A leucine near the start of a helix marks this site on RimP, a ribosome maturation factor from Deferribacter. Beside that helix runs a strand whose backbone edge is open to a partner.

Target sequence: MDVLSNSIKEKVKSYLEENVKNEFLDIYDIQFRREKSGWVLRIFIEGDNVGLSDCISVSKQVSKWLDEVDIIPYENYNLEVSTPGATREIRNLDEFKKYIGKYCKIKLVEHDKYGRKNYKGYIKNVEGDIITLFVEEENKEFEIDYYLVKKANLEIKF

Starting binder, 63 residues: DKVLDELFEQAKEFVEEVKKKKSDKEVIYEKTVTAEDDGKIYELKIKIVKNPMEVVLRLSRNK

This is the structural model for those sequences.
């Protein structure tokens, strides 16, 4: 991430924390990056009752603020506000630690020492680079090396 | 802003429309809505992921 994009992201973060975040609405993540469609400022909001009306409110508030401060130097860009949902991506080790106790799906880049490439289970522990996952169907814990993880998401267990 | 309110009202209608659809699987619904003000066209892209419900609003910005 370049210095300008990171600077813009940090300014947006400060604004959201000071003016938008409250006891019912938290800022889950902020991204500012160039995509095929152009530059995108993406804001993920969350909370127990956060939905469409909150996405609209945040969109209006941020849009008005961006018009006033003019910190984005590009003539065209997209403002995106969304809810992350129950099947959100688990993006790093810190998020795995945050979601201990949650059910997830993990896909590996290659077969691991157990000969497996896919897992569904409960996150039991994260120590160093090792994720301990309980697979209920097998009544067994597996130790997964984080650096083999290709993609992981929270998952709804049926 | 009047034009943004028009766009977001259409987003509300679309979400209500999607809520009425029956589905027991994850389904993605997409709609692009536009509004015009003084000859300029404004665009909002709405994505709804259902089961569970997740909403994405993407507003085009031009200086």

All structures here were predictions, and every effect on binding came from a calculated interface score with no experiment behind it.

The binder's third strand paired with the target's strand from Y77 to T83, while its first helix covered the target's L52, I56 and K60. Below, mutated positions are always the binder's, and the residues they contact are the target's. The parent is the best design at the time.

The first variant combined F to I at position 8, P to M at 52 and E to W at 54. F8 had rested on I56, S59 and K60, E54 on P84 and G85, and P52 on nothing consistently. Computed binding went down. M52 reached A86, but W54 kept only G85 and I8 only I56. Less coverage of the target helix may have been the cost, and the parent stayed.

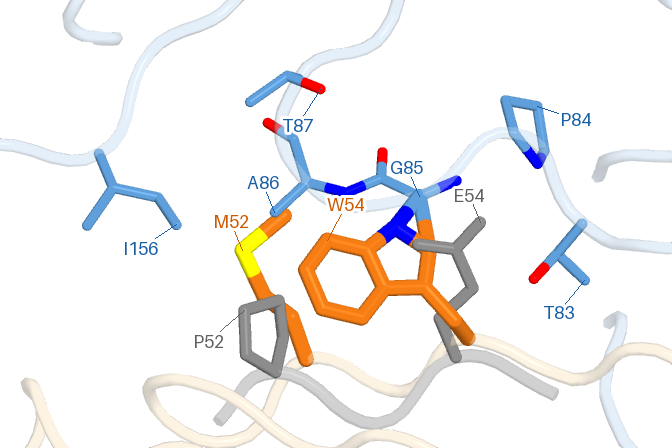
E to W at 54 and P to M at 52 near target P84, G85 and A86, with old side chains gray, new ones orange and target residues blue. In every panel, a dashed line is a polar contact in that particular model; only those that persist from model to model count as bonds in the text.

Next came E to P at position 26 and K to G at 50, both loop residues without stable target contacts. This variant was superior by the score and became the parent. P26 now lay against F158, at the target's C-terminus, while G50 still had no steady partner. Either that contact or altered loop geometry could have helped.

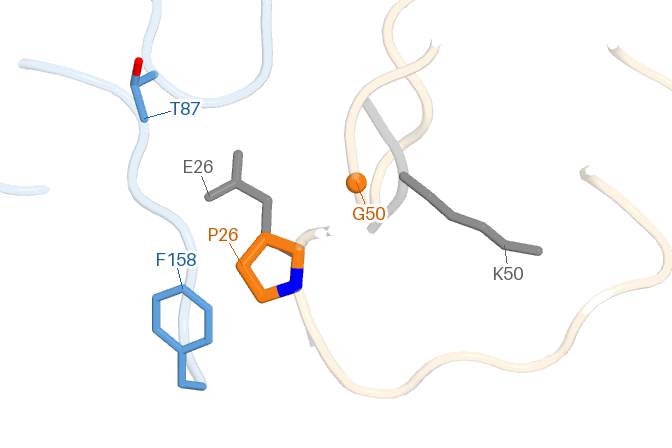
E to P at 26 and K to G at 50, with target T87 and F158.

E to S at position 54 was paired with L to H at 59. E54 had leaned on T83 and G85, and L59 had made a backbone hydrogen bond to L79. Computed binding fell sharply, and both mutations were dropped. S54 kept only G85. H59 gained hydrogen bonds to S59 and S63, but these may not have repaid the burial of a polar ring against L79.

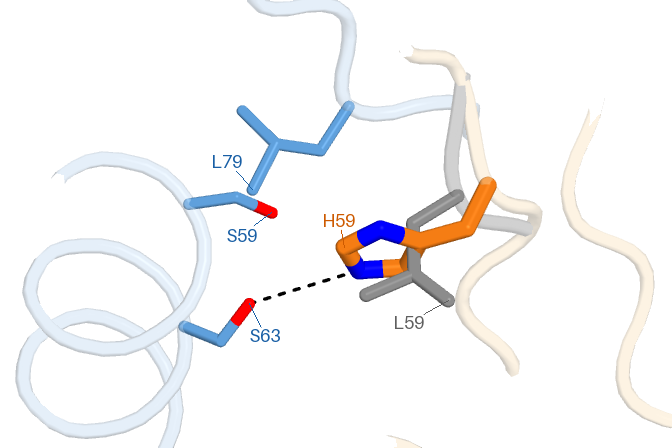
L to H at 59, with target S59, S63 and L79.

Another variant made V to F at position 55 and R to A at 61. V55 had bonded to T83 through its backbone, while R61 had engaged S63, Y77 and L79 and formed a salt bridge with D67. Computed binding was essentially unchanged, so the parent stood. F55 added contact with G51 and L52, whereas A61 lost the arginine's network and binder K63 lost its contacts too. A gain may have offset a loss.

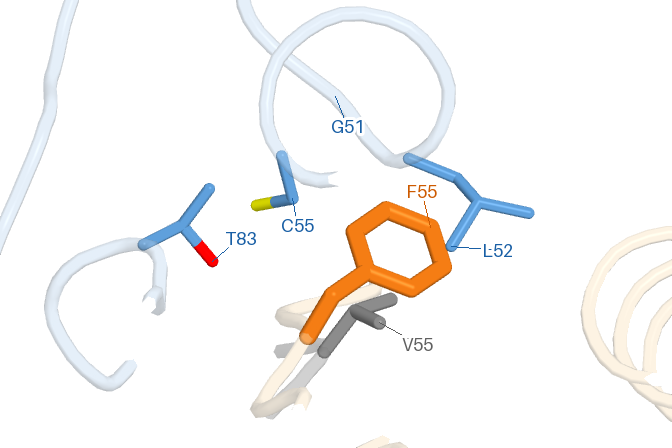
V to F at 55, with target G51, L52, C55 and T83.

A to I at position 11, V to L at 55 and L to V at 57 were tested together. A11 had grazed L52, V55 had bonded to T83, and L57 had nestled among L52, C55 and I56 while pairing with V81. The result was far inferior by the score and was set aside. I11 and L55 both reached L52, but V57 retained only C55 of the three, suggesting an underfilled hydrophobic patch.

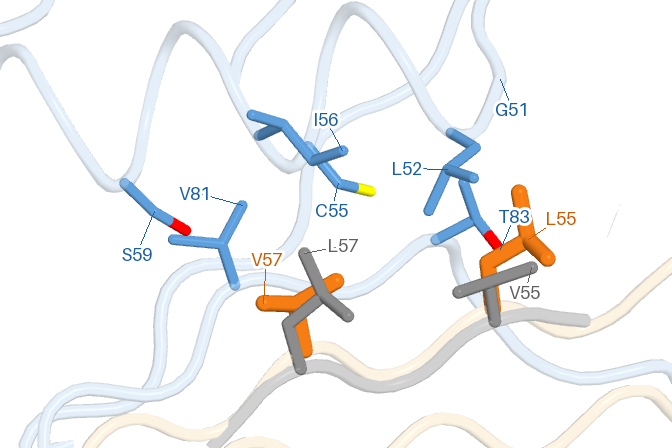
L to V at 57 and V to L at 55, with target L52, C55, I56 and V81.

The next set was V to P at position 55, L to P at 59 and R to V at 61, residues whose backbones had paired with T83, L79 and Y77 respectively. Computed binding dropped steeply, and the parent remained. No reliable binding arrangement emerged. Proline lacks an amide hydrogen and distorts strands, so two of them probably disrupted the pairing.

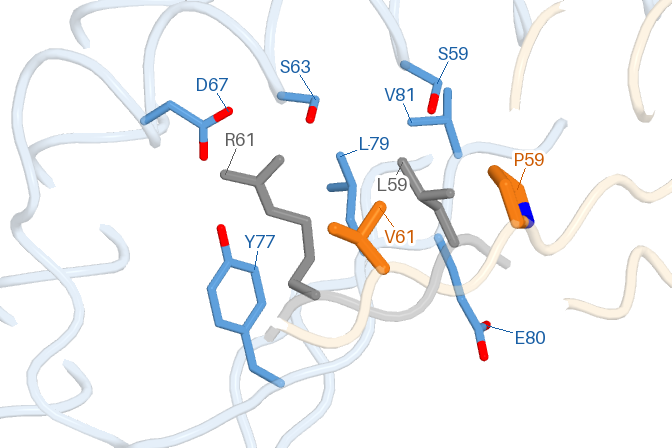
R to V at 61 and L to P at 59, with target D67, Y77 and L79.

L to V at position 57 returned alongside L to R at 59. The leucines had paired with V81 and L79, with L57 also covering L52, C55 and I56. This variant was much inferior by the score and was discarded. The model could not place it with confidence, perhaps because it both shrank a hydrophobic anchor and put a charge near L79.

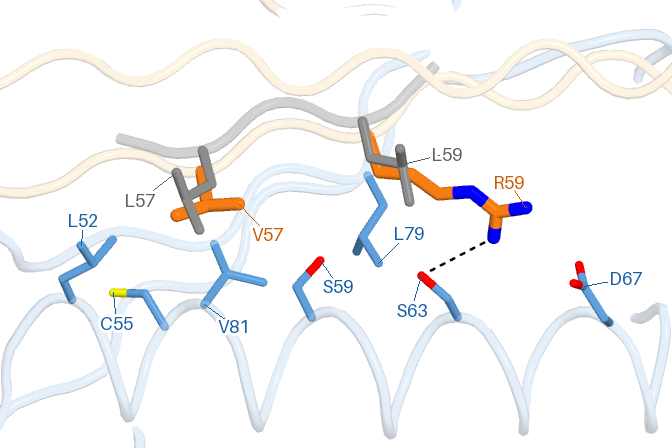
L to V at 57 and L to R at 59, with target L52, C55, L79 and V81.

L to I at position 57, the residue on L52, C55 and I56, came with K to R at 63, which had bonded to D70, I72 and E75. Computed binding went far down, leaving the parent in place. R63 kept the D70 salt bridge but lost the bond to I72. I57 no longer touched L52, plausibly because isoleucine branches closer to the backbone than leucine.

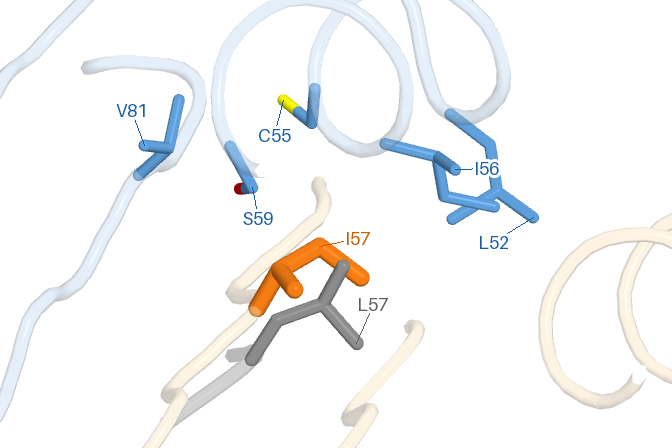
L to I at 57, with target L52, C55 and I56.

L to I at position 57 was also combined with N to R at 62. L57 had spanned the same three helix residues, and N62 had only brushed E75 and N76. By the score this was far inferior, and it was not kept. R62 made little contact, and I57 again missed L52. The repeated loss pointed toward position 57, though neither variant isolated it.

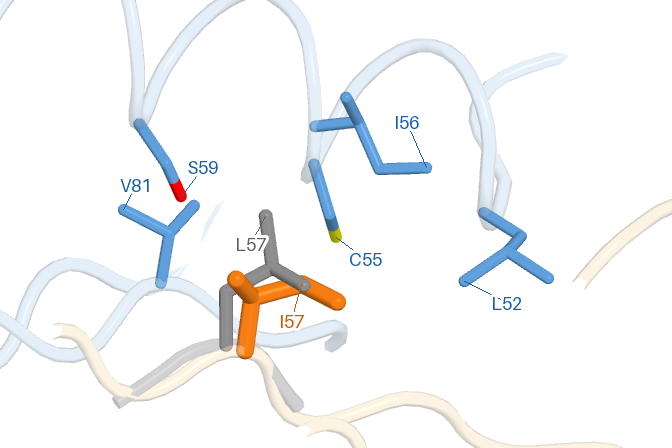
L to I at 57, with the old binder overlaid on the new pose, near target L52, C55 and I56.

V to Y at position 49 accompanied V to Y at 55. V49 had no lasting contact, and V55 had held T83 through its backbone. Computed binding went up, giving a new parent. Y49 stayed clear of the target, while Y55 kept the T83 bonds and settled against G51 and L52. As with phenylalanine earlier, a ring covering the start of the helix was a plausible benefit.

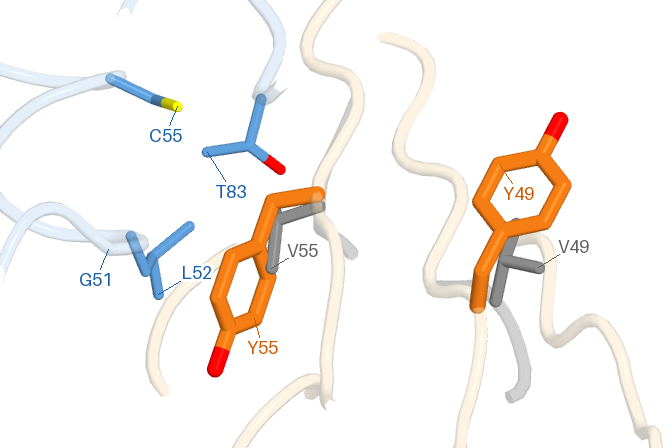
V to Y at both 55 and 49, with target G51, L52, C55 and T83.

The following variant had L to M at position 57 and S to G at 60. L57 had covered L52, C55 and I56, and S60 had hydrogen-bonded to N78. Computed binding declined greatly, so neither was retained. M57 preserved the leucine's partners, but G60 lost the N78 bond. Glycine's poor strand propensity and methionine's flexibility may both have contributed.

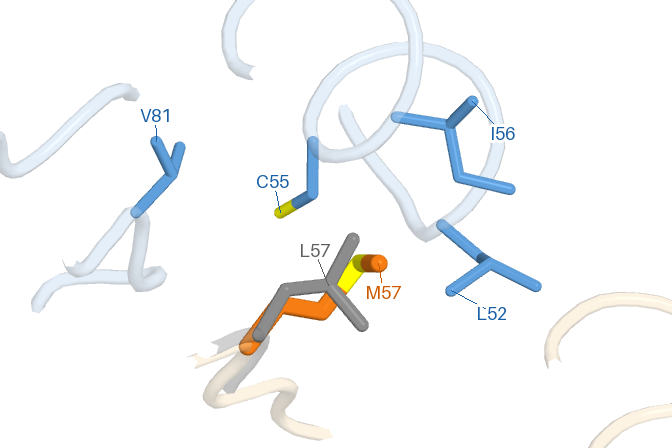
L to M at 57, with the old binder overlaid on the new pose, near target L52, C55 and I56.

V to W at position 15 was joined by Y to Q at 55. Both old residues had touched L52, and Y55 also G51 and T83. The pair proved far inferior by the score and was rejected. Those contacts survived, and Q55 even added a bond to the L52 backbone, so the cause was unclear. Loss of the ring or crowding by tryptophan were both possible.

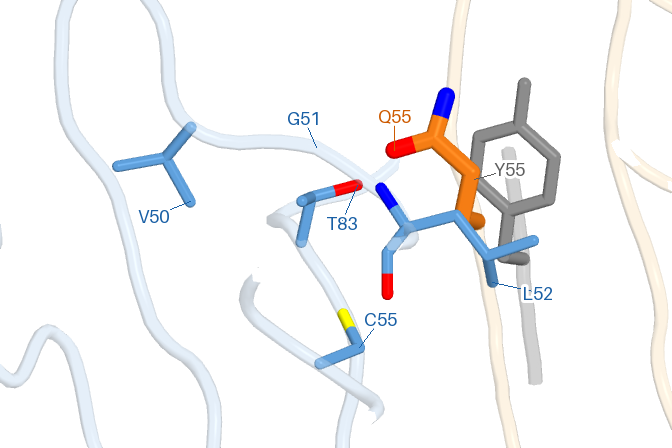
Y to Q at 55, with target G51, L52 and T83.

L to M at position 57 was then tried with K to E at 63. L57 had sat on L52, C55 and I56, while K63 had held D70, I72, Y74 and E75. Computed binding fell a long way, and the parent was kept. M57 again maintained its contacts, but E63 lost all four partners, and binder R61 lost its backbone pairing with Y77. Repulsion from the acidic loop probably loosened this end of the strand.

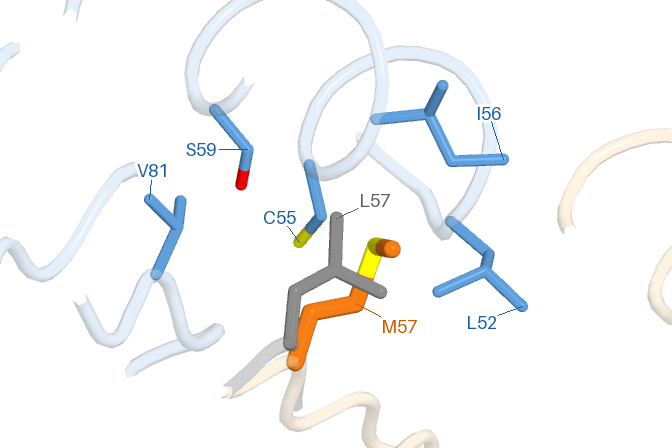
L to M at 57, with the old binder overlaid on the new pose, beside target L52, C55, I56 and V81.

E to L at position 54 went with V to F at 56. In this parent E54 had hydrogen-bonded to T83, G85 and A86, and V56 had lain across E80 and S82. The variant was inferior by the score and went no further. L54 rested on P84 and G85 without those bonds, and F56 lost E80. Added hydrophobic bulk seemed poorly suited to this polar surface.

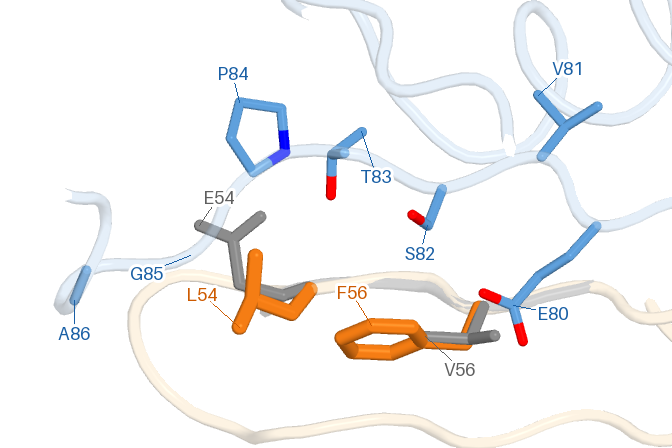
E to L at 54 and V to F at 56, with target E80, S82, T83, P84 and G85.

F to E at position 8 was combined with R to K at 61. F8 had covered I56, S59 and K60, and R61 had engaged S63, D67, Y77 and L79. Computed binding went down heavily, and the parent held. K61 kept every partner except L79, whereas E8 touched only I56. Swapping a ring for a charge on the target helix was the likelier cause.

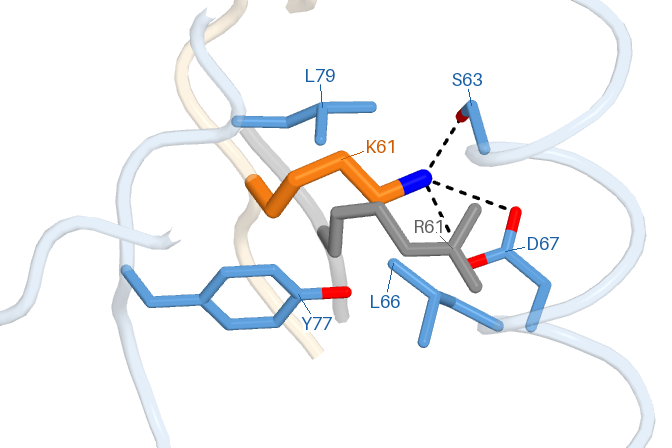
R to K at 61, with target S63, D67, Y77 and L79.

N to Y at position 51, which had skimmed I156, came with R to H at 61, the partner of S63, D67, Y77 and L79. This was much inferior by the score and was not adopted. Y51 found no steady contact. H61 lost S63 and L79 and traded the D67 salt bridge for a hydrogen bond. That may have hurt, although alanine here had been tolerated alongside F55.

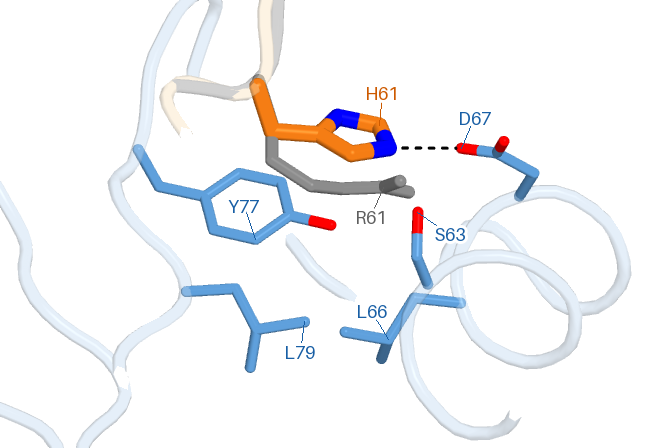
R to H at 61, with target S63, D67, Y77 and L79.

Another variant brought V to R at position 15, E to Q at 54 and R to K at 61. V15 had touched L52, E54 had bonded to T83, G85 and A86, and R61 had held S63, D67, Y77 and L79. Computed binding rose, and this became the parent. R15 still lay on L52, Q54 kept only the T83 bond, and K61 retained the D67 salt bridge. The contacts did not explain the gain, though a more positive binder might suit this acidic site. Lysine's tolerance here strengthened the case against E8.

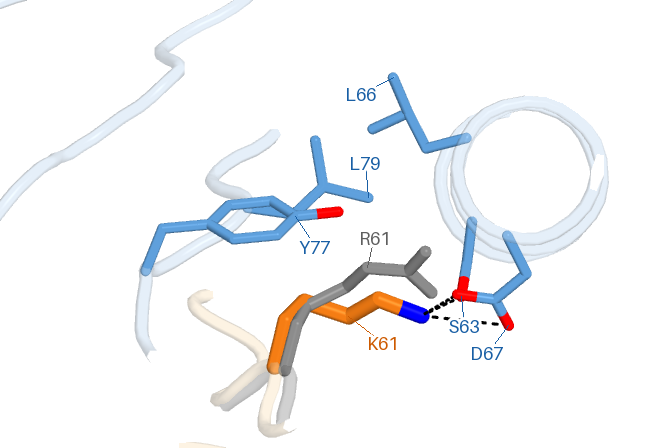
R to K at 61, beside target S63, L66, D67 and Y77.

L to A at position 4, Y to I at 49 and Q to D at 54 were made together. L4 and Y49 had only grazed S63 and A86 respectively, while Q54 had bonded to T83. The variant was far inferior by the score and was dropped. A4 and I49 made no stable contacts, yet D54 kept T83 and added G85. The contacts offered little explanation, and weaker packing within the binder was one possibility.

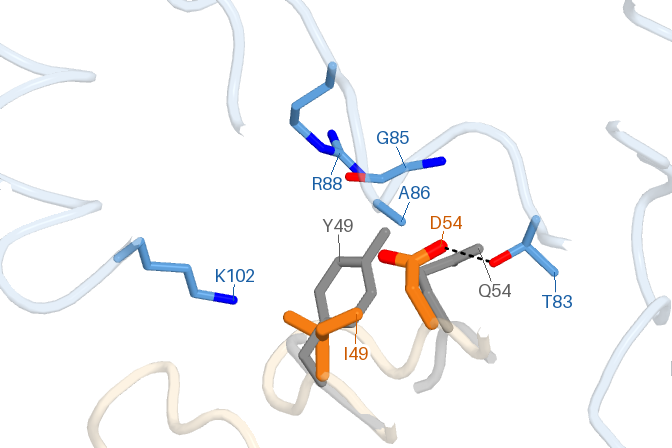
Q to D at 54 and Y to I at 49, with the old binder overlaid on the new pose, near target T83, G85 and A86.

The best design carried R15, P26, Y49, G50, Q54, Y55 and K61. It was far superior to the start by the score, and its interface was predicted with confidence.

Final sequence: DKVLDELFEQAKEFREEVKKKKSDKPVIYEKTVTAEDDGKIYELKIKIYGNPMQYVLRLSKNK

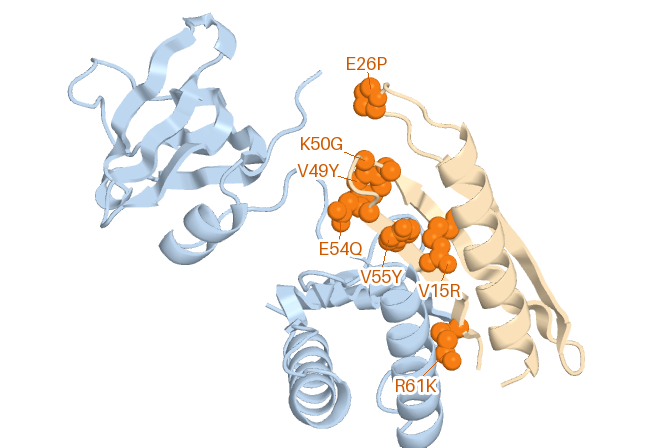
The whole final complex, with the target pale blue, the binder pale orange and side chains that differ from the start as orange spheres.

The predictions favored an unbroken binder strand, paired through positions 55, 57, 59 and 61 with the target's T83, V81, L79 and Y77. Against the target helix they favored leucine at 57, phenylalanine at 8 and an aromatic ring at 55. Every variant that replaced L57, L59 or F8 was inferior by the score, although each carried other mutations too.

Toward the acidic end, the models favored lysine or arginine at binder position 61 for the target's D67, and lysine at 63 for D70. The binder's R58 bridged to E35 and E80 and its D5 to K60, but neither was varied. Binder position 54 did best with glutamine or glutamate near the target's T83. The predictions argued against proline or glycine in the pairing strand, valine or isoleucine at 57, polar side chains at 59, and acidic ones at 8 or 63.